# Mutations in a nanobody designed against the S1 motif domain of bS1

The target is the S1 motif domain of small ribosomal subunit protein bS1 from Helicobacter pylori.

Target sequence: DSVIQGKVVSIKDFGVFINADGIDVLIKNEDLNPLKKDEIKIGQEITCVVVAIEKSNNKVRASVH

Starting nanobody, numbered sequentially along the chain: QVQLVESGGGLVQAGGSLRLSCGASGTISSMLVMGWYRQASGKQRELVASIYSDGNTLYADSVKGRFTISRDNAKNTVYLQMNSLKPEDTAVYYCKATQRYDYGLVKYWGQGTQVTVSS

Predicted structure:
Amino acid sequence: DSVIQGKVVSIKDFGVFINADGIDVLIKNEDLNPLKKDEIKIGQEITCVVVAIEKSNNKVRASVH
Amino acid sequence: QVQLVESGGGLVQAGGSLRLSCGASGTISSMLVMGWYRQASGKQRELVASIYSDGNTLYADSVKGRFTISRDNAKNTVYLQMNSLKPEDTAVYYCKATQRYDYGLVKYWGQGTQVTVSS
């Protein structure tokens, strides 16, 4: 699906990882706006749009906007 | 391809209400997320509200409880109901839509509609 919802599992300097049905999804800092990174908590639900999928290694990147 | 046209802006007194509409030339059911942004004079454009194709919404803190975003796929239209307006809401409001296209995302912007809230 191109729209996904997941829970924050880790917060890194370059972005936030969420888990959506067992798949880890990276939301880079630039893709978090208008969410404020310093207010994001582990376990928080985030809805986002898939930007890219690297099928060879199952890496997914997404954007809140 | 897709054109977005905003309407419903204008001059309103503080405490009043306005409803913005964003009509699309193509079907909005294919849009992953649609939203409203605003830009006040001398400031950067900021997100006001978004609505995703799954029905989830996101609001800026400054408008929560006062603004409501909705979409009507049959009319190819996205709405922003703005209640309890404040002078700080004065801005040009822009509609944005994001669509999946093959290997990436395509983003469309409207030309904007002015909202002016007088005290």

All structures here are computed models, and every effect on binding is a prediction drawn from them rather than a measurement.

## Asp54Asn

Put simply, Asp54Asn is predicted to make the nanobody hold the target more tightly. This CDR2 residue rests against target Val3 before and after, while new hydrogen bonds appear from binder Asn56 to target Gln5 and from binder Lys107 to target His65. A neutral amide may be easier than a carboxylate to place beside a nonpolar valine. The mutant becomes the reference, the design on which further mutations are made and against which they are judged.

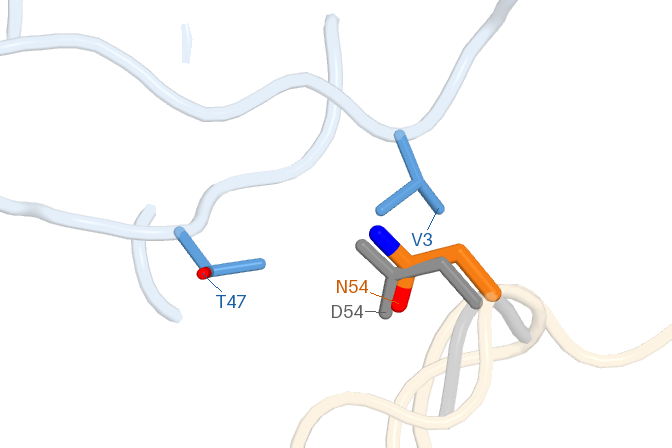
Asp54Asn with target Val3 and Thr47, showing the old side chain in gray, the new one in orange and target residues in blue. Each close-up shows one of several predicted models, with close polar atoms joined by dashes; only those that persist from model to model count as bonds in the text.

## Asn56Leu

With Asn56Leu, the modeled binder engages the target less readily. The CDR2 asparagine hydrogen-bonds to target Gln5 and Thr47 and also lies against Thr47. Leucine touches the same residues, but its side chain has no donor or acceptor. This polar part of the target seems to need a hydrogen-bonding partner, and Asn56 stays.

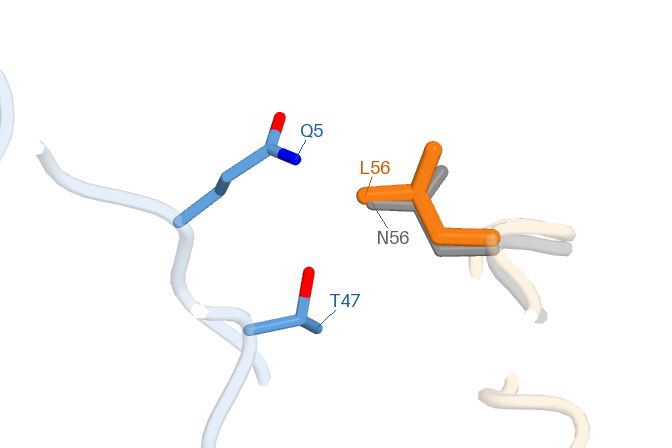
Asn56Leu beside target Gln5 and Thr47.

## Leu32Ile

Leu32Ile is expected to weaken binding. Leucine in CDR1 spans target Ser2, Val3 and Val49, whereas isoleucine keeps only Val49. The isomers are equally large and similarly hydrophobic, so shape is the likely cause: isoleucine branches nearer the backbone and covers less of this surface. Leucine is retained.

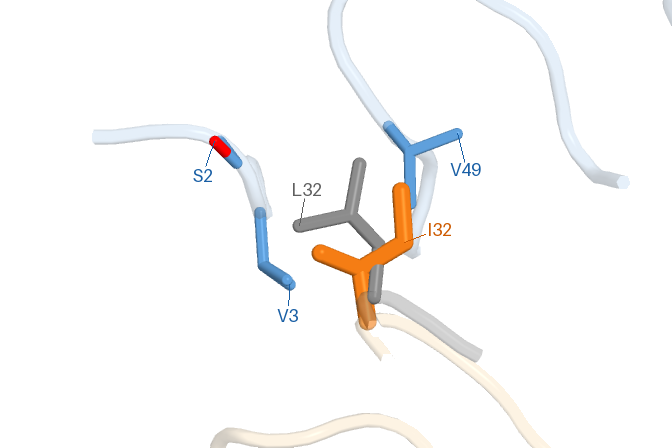
Leu32Ile with target Ser2, Val3 and Val49.

## Tyr52Ser

As a variant of the reference, Tyr52Ser is a far weaker predicted binder. The CDR2 tyrosine lies across target Val3, Thr47, Cys48 and Val49 and hydrogen-bonds to the backbone of Thr47 and Val64. The serine mutant cannot be placed reliably on the target. Its hydroxyl presumably sits on too short a side chain to reach that backbone, and there is no ring to cover the strands. The reference stands.

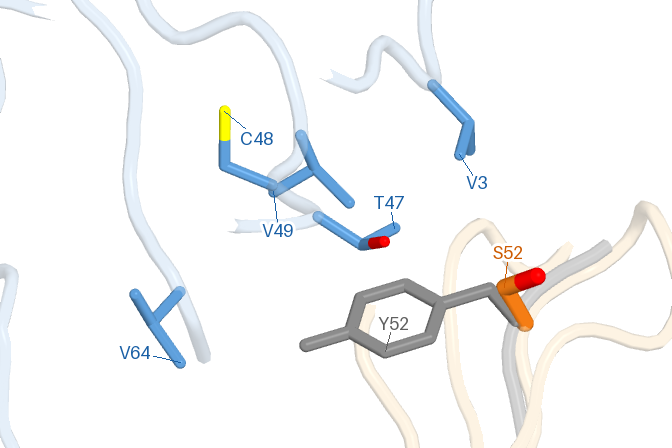
Tyr52Ser laid onto the reference pose, with target Val3, Thr47, Cys48, Val49 and Val64.

## Leu32Phe

In short, Leu32Phe makes the binder adhere much less tightly in the prediction. Where leucine fits against target Ser2, Val3 and Val49, phenylalanine leaves the binding orientation uncertain, so its contacts cannot be described. A rigid ring may be too bulky for this spot despite being hydrophobic. The mutation is dropped.

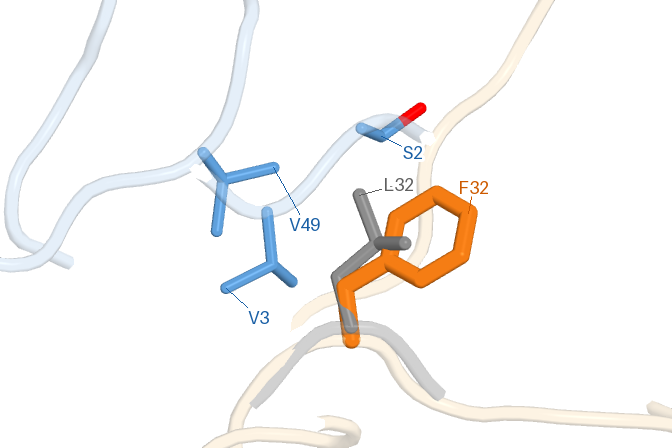
Leu32Phe near target Ser2, Val3 and Val49.

## Lys107Arg

Carrying Lys107Arg, the nanobody is predicted to bind more readily. The CDR3 lysine touches target His65 and hydrogen-bonds to it. Arginine still lies against His65, bonds to its backbone and adds a hydrogen bond to target Ser63. Since the charge is unchanged, the gain probably comes from the longer reach and broad guanidinium group, which can bridge separate acceptors. This mutant is the new reference.

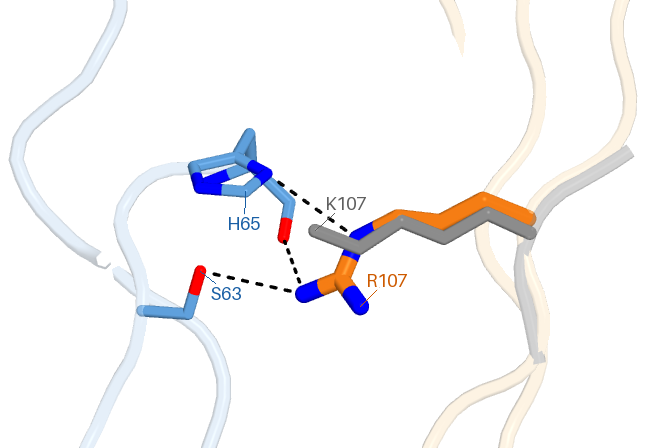
Lys107Arg with target Ser63 and His65.

## Lys96Ser

Lys96Ser is expected to reduce affinity. Lysine, at the base of CDR3, only grazes target His65, and serine makes no lasting contact. Binder Leu105 gains contact with target Val49, but binder Arg107 loses its hydrogen bond to the His65 backbone. Lys96 may therefore help indirectly, by supporting the arrangement around Arg107, and it is kept.

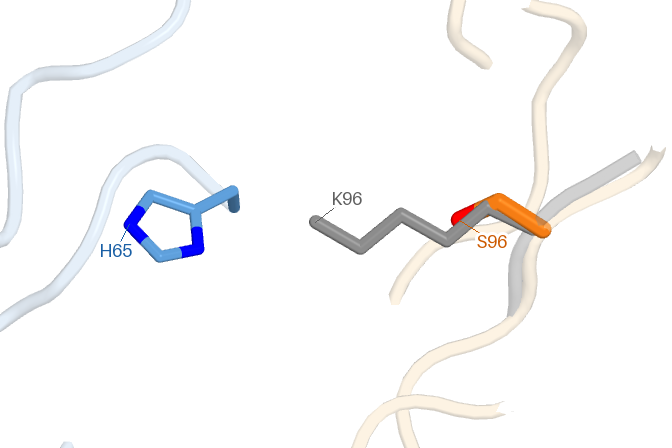
Lys96Ser near target His65.

## Tyr103Asp

Set against the reference, Tyr103Asp is predicted to be about equally effective. The CDR3 tyrosine has no persistent contact with the target, and aspartate merely brushes target Val51. Tolerance of so different a side chain suggests that the position lies outside the working interface. With no clear gain, the mutation is not carried forward.

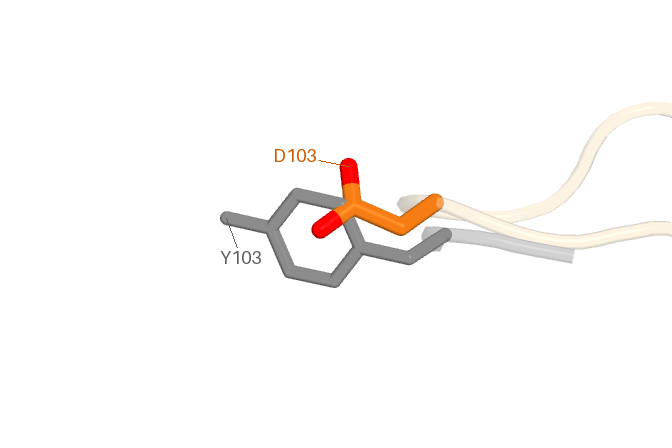
Tyr103Asp, with no target residue close enough to be drawn.

## Arg107Gln

Put plainly, Arg107Gln loosens the predicted hold on the target. Glutamine preserves the hydrogen bond to the backbone of target His65, but gives up arginine's packing against that residue and its bond to target Ser63. Binder Leu105 picks up target Val49 without making good the loss. The shorter, neutral amide appears to do only part of the job, so Arg107 remains.

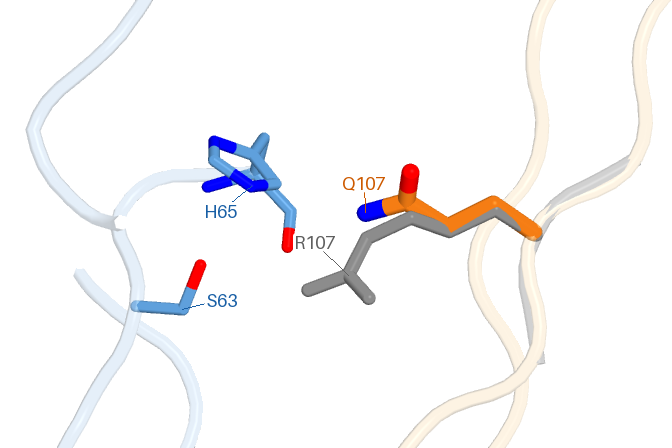
Arg107Gln beside target Ser63 and His65.

## Thr98Ser

Once Thr98Ser is introduced, the binder is computed to bind less readily. Either residue at this CDR3 position makes only glancing contact with target His65. The mutant even gains a hydrogen bond from binder Lys96 to His65, and contact between binder Leu105 and target Val49. These contacts do not explain the decline, though threonine's methyl group might help shape the loop. Threonine stays.

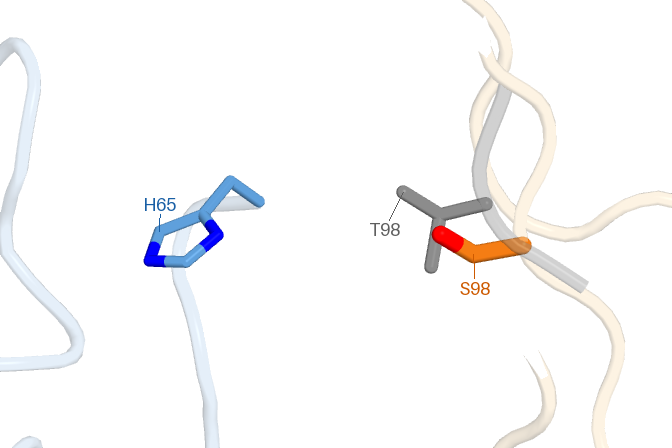
Thr98Ser near target His65.

## Leu32Trp

Leu32Trp is expected to weaken binding severely. Leucine's fit against target Ser2, Val3 and Val49 gives way to a complex with no dependable orientation. Together with phenylalanine, this suggests that the site has too little room for an aromatic ring, while isoleucine indicates that correct size alone is insufficient. The reference keeps Leu32.

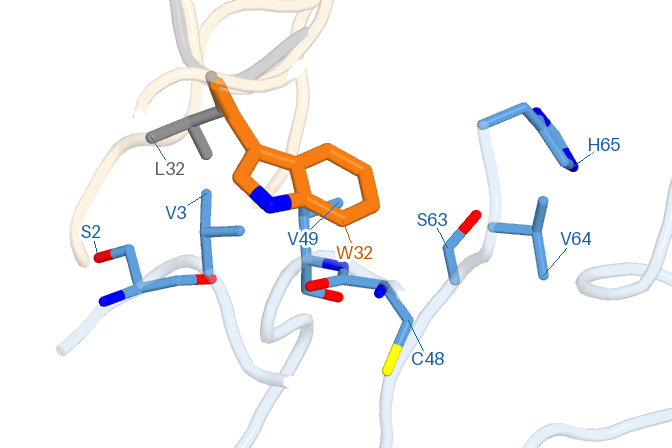
Leu32Trp laid onto the reference pose, with target Ser2, Val3, Cys48, Val49, Ser63, Val64 and His65.

## Arg100Leu

Compared with the reference, Arg100Leu is a much poorer binder in the models. The CDR3 arginine hydrogen-bonds to the backbone of target Val50, whereas leucine only skims target Ser2 and Val50. Binder Val33 and Tyr37 now touch target His65, with Tyr37 also hydrogen-bonding to it, which suggests that the nanobody has shifted. Although the target's side chains here are nonpolar, its backbone seems to call for a long hydrogen-bond donor. Arg100 is retained.

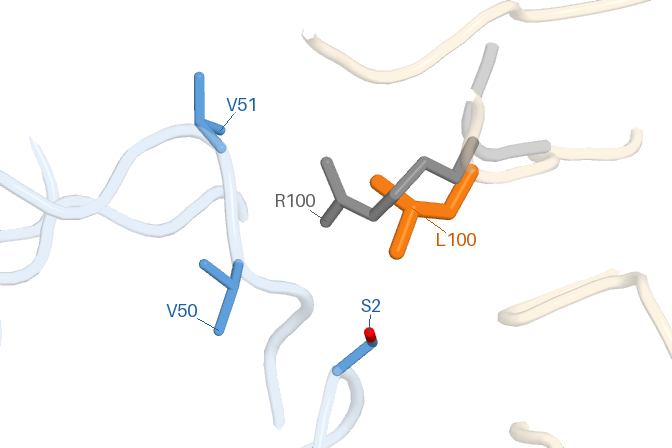
Arg100Leu with target Ser2, Val50 and Val51.

## Arg107Ser

Simply stated, Arg107Ser makes the modeled binder stick less tightly. Serine sustains none of arginine's interactions with target Ser63 and His65, probably because it is too short to reach them. Binder Tyr52 also slips away from target Cys48, while binder Leu105 gains target Val49, so the effect extends beyond the mutated site. The reference is unchanged.

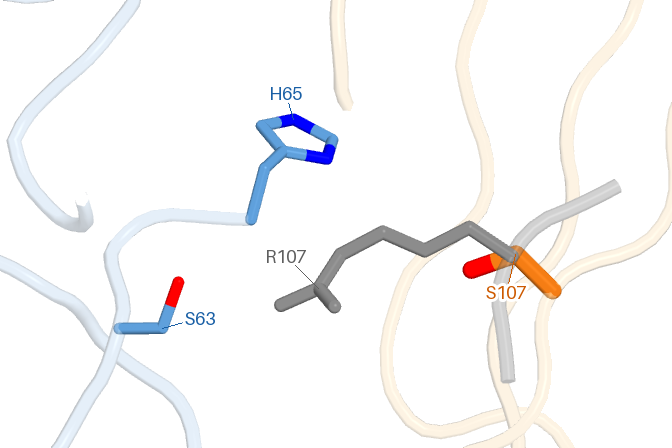
Arg107Ser near target Ser63 and His65.

## Tyr52Met

With Tyr52Met in place, the nanobody is predicted to bind far less readily. Methionine touches target Thr47, Cys48, Val49 and Val64, but lacks tyrosine's contact with Val3 and its backbone hydrogen bonds. Binder Leu32 also loses target Val3 and binder Asn56 loses its bond to target Gln5, although binder Lys96 gains one to target His65. A flexible chain apparently cannot organize the neighboring contacts as the ring does. Tyrosine stays.

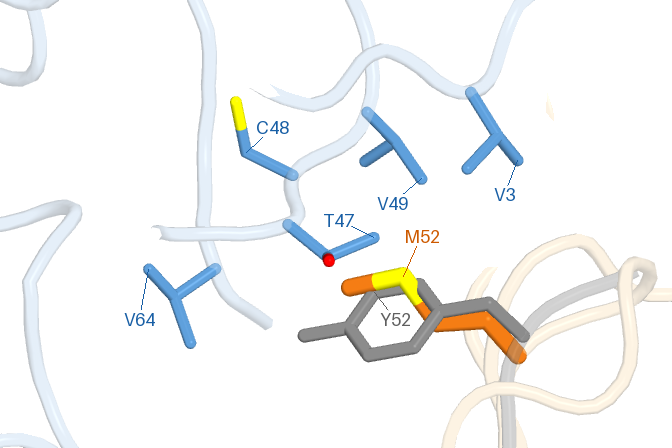
Tyr52Met with target Val3, Thr47, Cys48, Val49 and Val64.

## Tyr52Arg

Tyr52Arg is expected to impair binding greatly. No trustworthy placement emerges for the mutant, so nothing can be said to replace tyrosine's packing or its bonds to the backbone of target Thr47 and Val64. Arginine has length and hydrogen-bond donors, but it lacks an aromatic ring and would bring a charge onto the nonpolar surface of target Val3 and Val49, a plausible mismatch. It is not adopted.

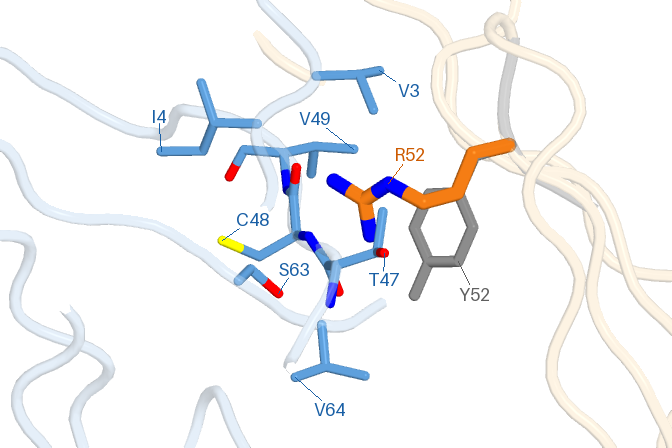
Tyr52Arg laid onto the reference pose, with target Val3, Ile4, Thr47, Cys48, Val49, Ser63 and Val64.

## Arg107Thr

As a variant of the reference, Arg107Thr has lower predicted affinity. Like serine, threonine fails to maintain contact with target Ser63 or His65, and again binder Tyr52 loses target Cys48 as binder Leu105 gains target Val49. Across lysine, glutamine, serine and threonine, the simplest inference is that none combines arginine's reach with its capacity to donate hydrogen bonds. Arginine is kept.

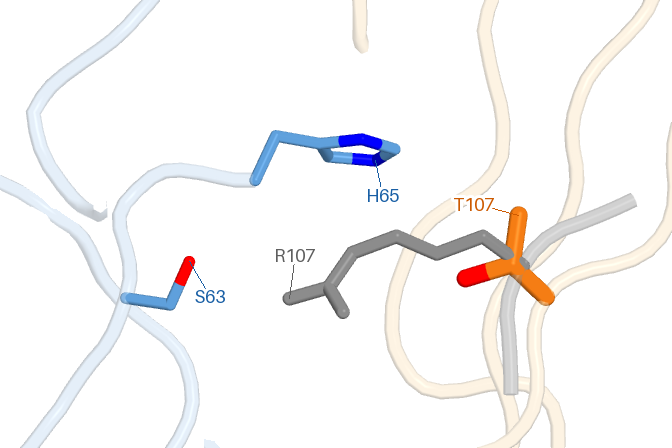
Arg107Thr near target Ser63 and His65.

## Asp102Arg

In simple terms, Asp102Arg tightens the predicted hold on the target. Neither aspartate nor arginine at this CDR3 position stays in contact with the target, so the contacts offer no explanation. Reversing the charge could alter longer-range electrostatics or the loop's preferred shape, but both ideas are conjecture. The mutant becomes the reference.

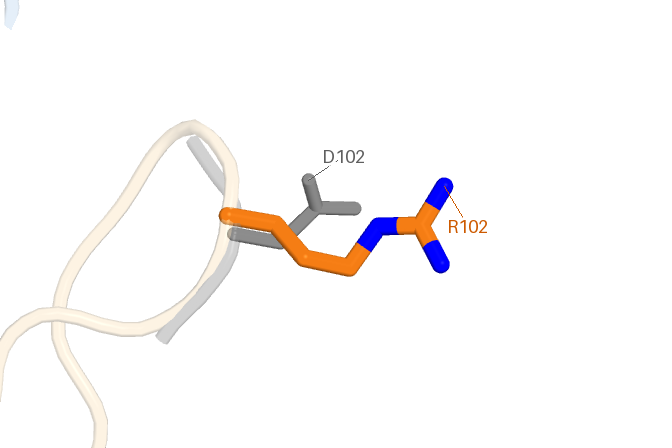
Asp102Arg, with no target residue near enough to be drawn.

## Tyr52Phe

Bearing Tyr52Phe, the binder is computed to engage the target less readily. Phenylalanine preserves the packing on target Val3, Thr47, Cys48 and Val49 but loses the hydrogen bonds to the backbone of Thr47 and Val64, which isolates the contribution of the hydroxyl. The penalty is milder than with serine, methionine or arginine, suggesting that the ring seats the binder and the hydroxyl secures it further. Tyr52 remains.

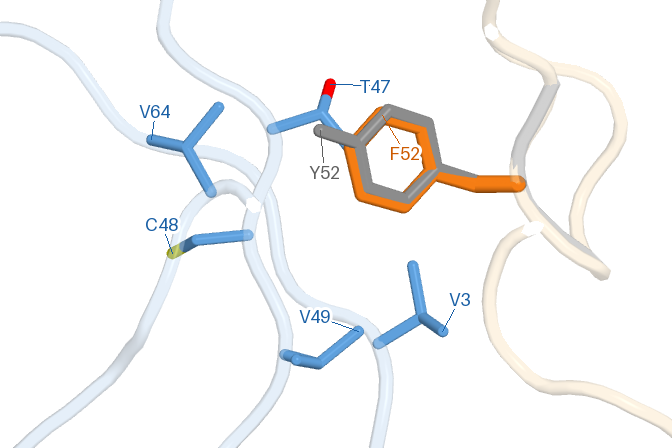
Tyr52Phe with target Val3, Thr47, Cys48, Val49 and Val64.

## Asn54Lys

Asn54Lys is expected to diminish binding. Lysine keeps asparagine's contact with target Val3, adds a hydrogen bond to its backbone and forms a salt bridge with target Asp1, while binder Leu105 gains target Val49. These added contacts do not account for the result. Since asparagine outperforms both aspartate and lysine, the cost of removing water from a charged group beside Val3 may outweigh its interactions. Asn54 is kept.

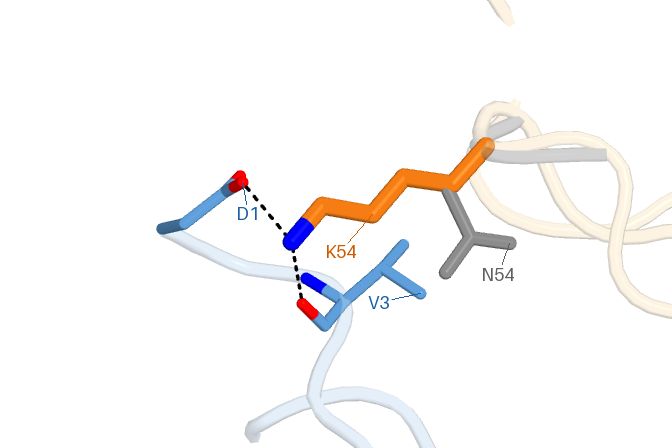
Asn54Lys with target Asp1 and Val3.

## The final design

The best design overall is Asp54Asn + Asp102Arg + Lys107Arg. It is predicted to bind far better than the starting nanobody, and its interface is modeled with confidence.

Final sequence: QVQLVESGGGLVQAGGSLRLSCGASGTISSMLVMGWYRQASGKQRELVASIYSNGNTLYADSVKGRFTISRDNAKNTVYLQMNSLKPEDTAVYYCKATQRYRYGLVRYWGQGTQVTVSS

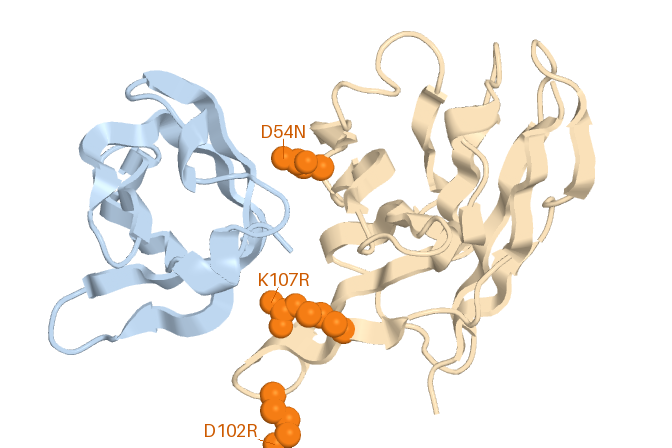
The whole final complex, with the target in pale blue, the binder in pale orange and the side chains that differ from the start as orange spheres.

## What this target wants from a binder

The predictions favor a closely fitted cover for the target strands around Val3, Thr47, Cys48 and Val49. Binder position 52 is best served by tyrosine, whose ring packs there while its hydroxyl reaches the backbone of target Thr47 and Val64. Binder position 32 favors leucine against target Ser2, Val3 and Val49. Nearby, neutral amides do best, with binder Asn54 beside target Val3 and binder Asn56 bonding to target Gln5 and Thr47.

In CDR3, the models favor long hydrogen-bond donors. Binder Arg100 reaches the backbone of target Val50 and, in the final design, Val51, while binder Arg107 bridges target Ser63 and His65. His65 ends the modeled chain, so its surroundings may differ in the full protein. Binder Lys96, Thr98 and Arg102 are also preferred, for less certain reasons, whereas position 103 tolerates aspartate. Binder Leu47, Leu58 and Leu105 rest on target Pro34, Leu35 and Val51, respectively, but their importance is untested.

The predictions argue most strongly against a non-aromatic residue at binder position 52, an aromatic one at 32 and leucine at 100. They also disfavor isoleucine at 32, a charge at 54, leucine at 56 and shorter side chains at 107. Added contacts, even a salt bridge, do not by themselves signal better predicted binding to this target.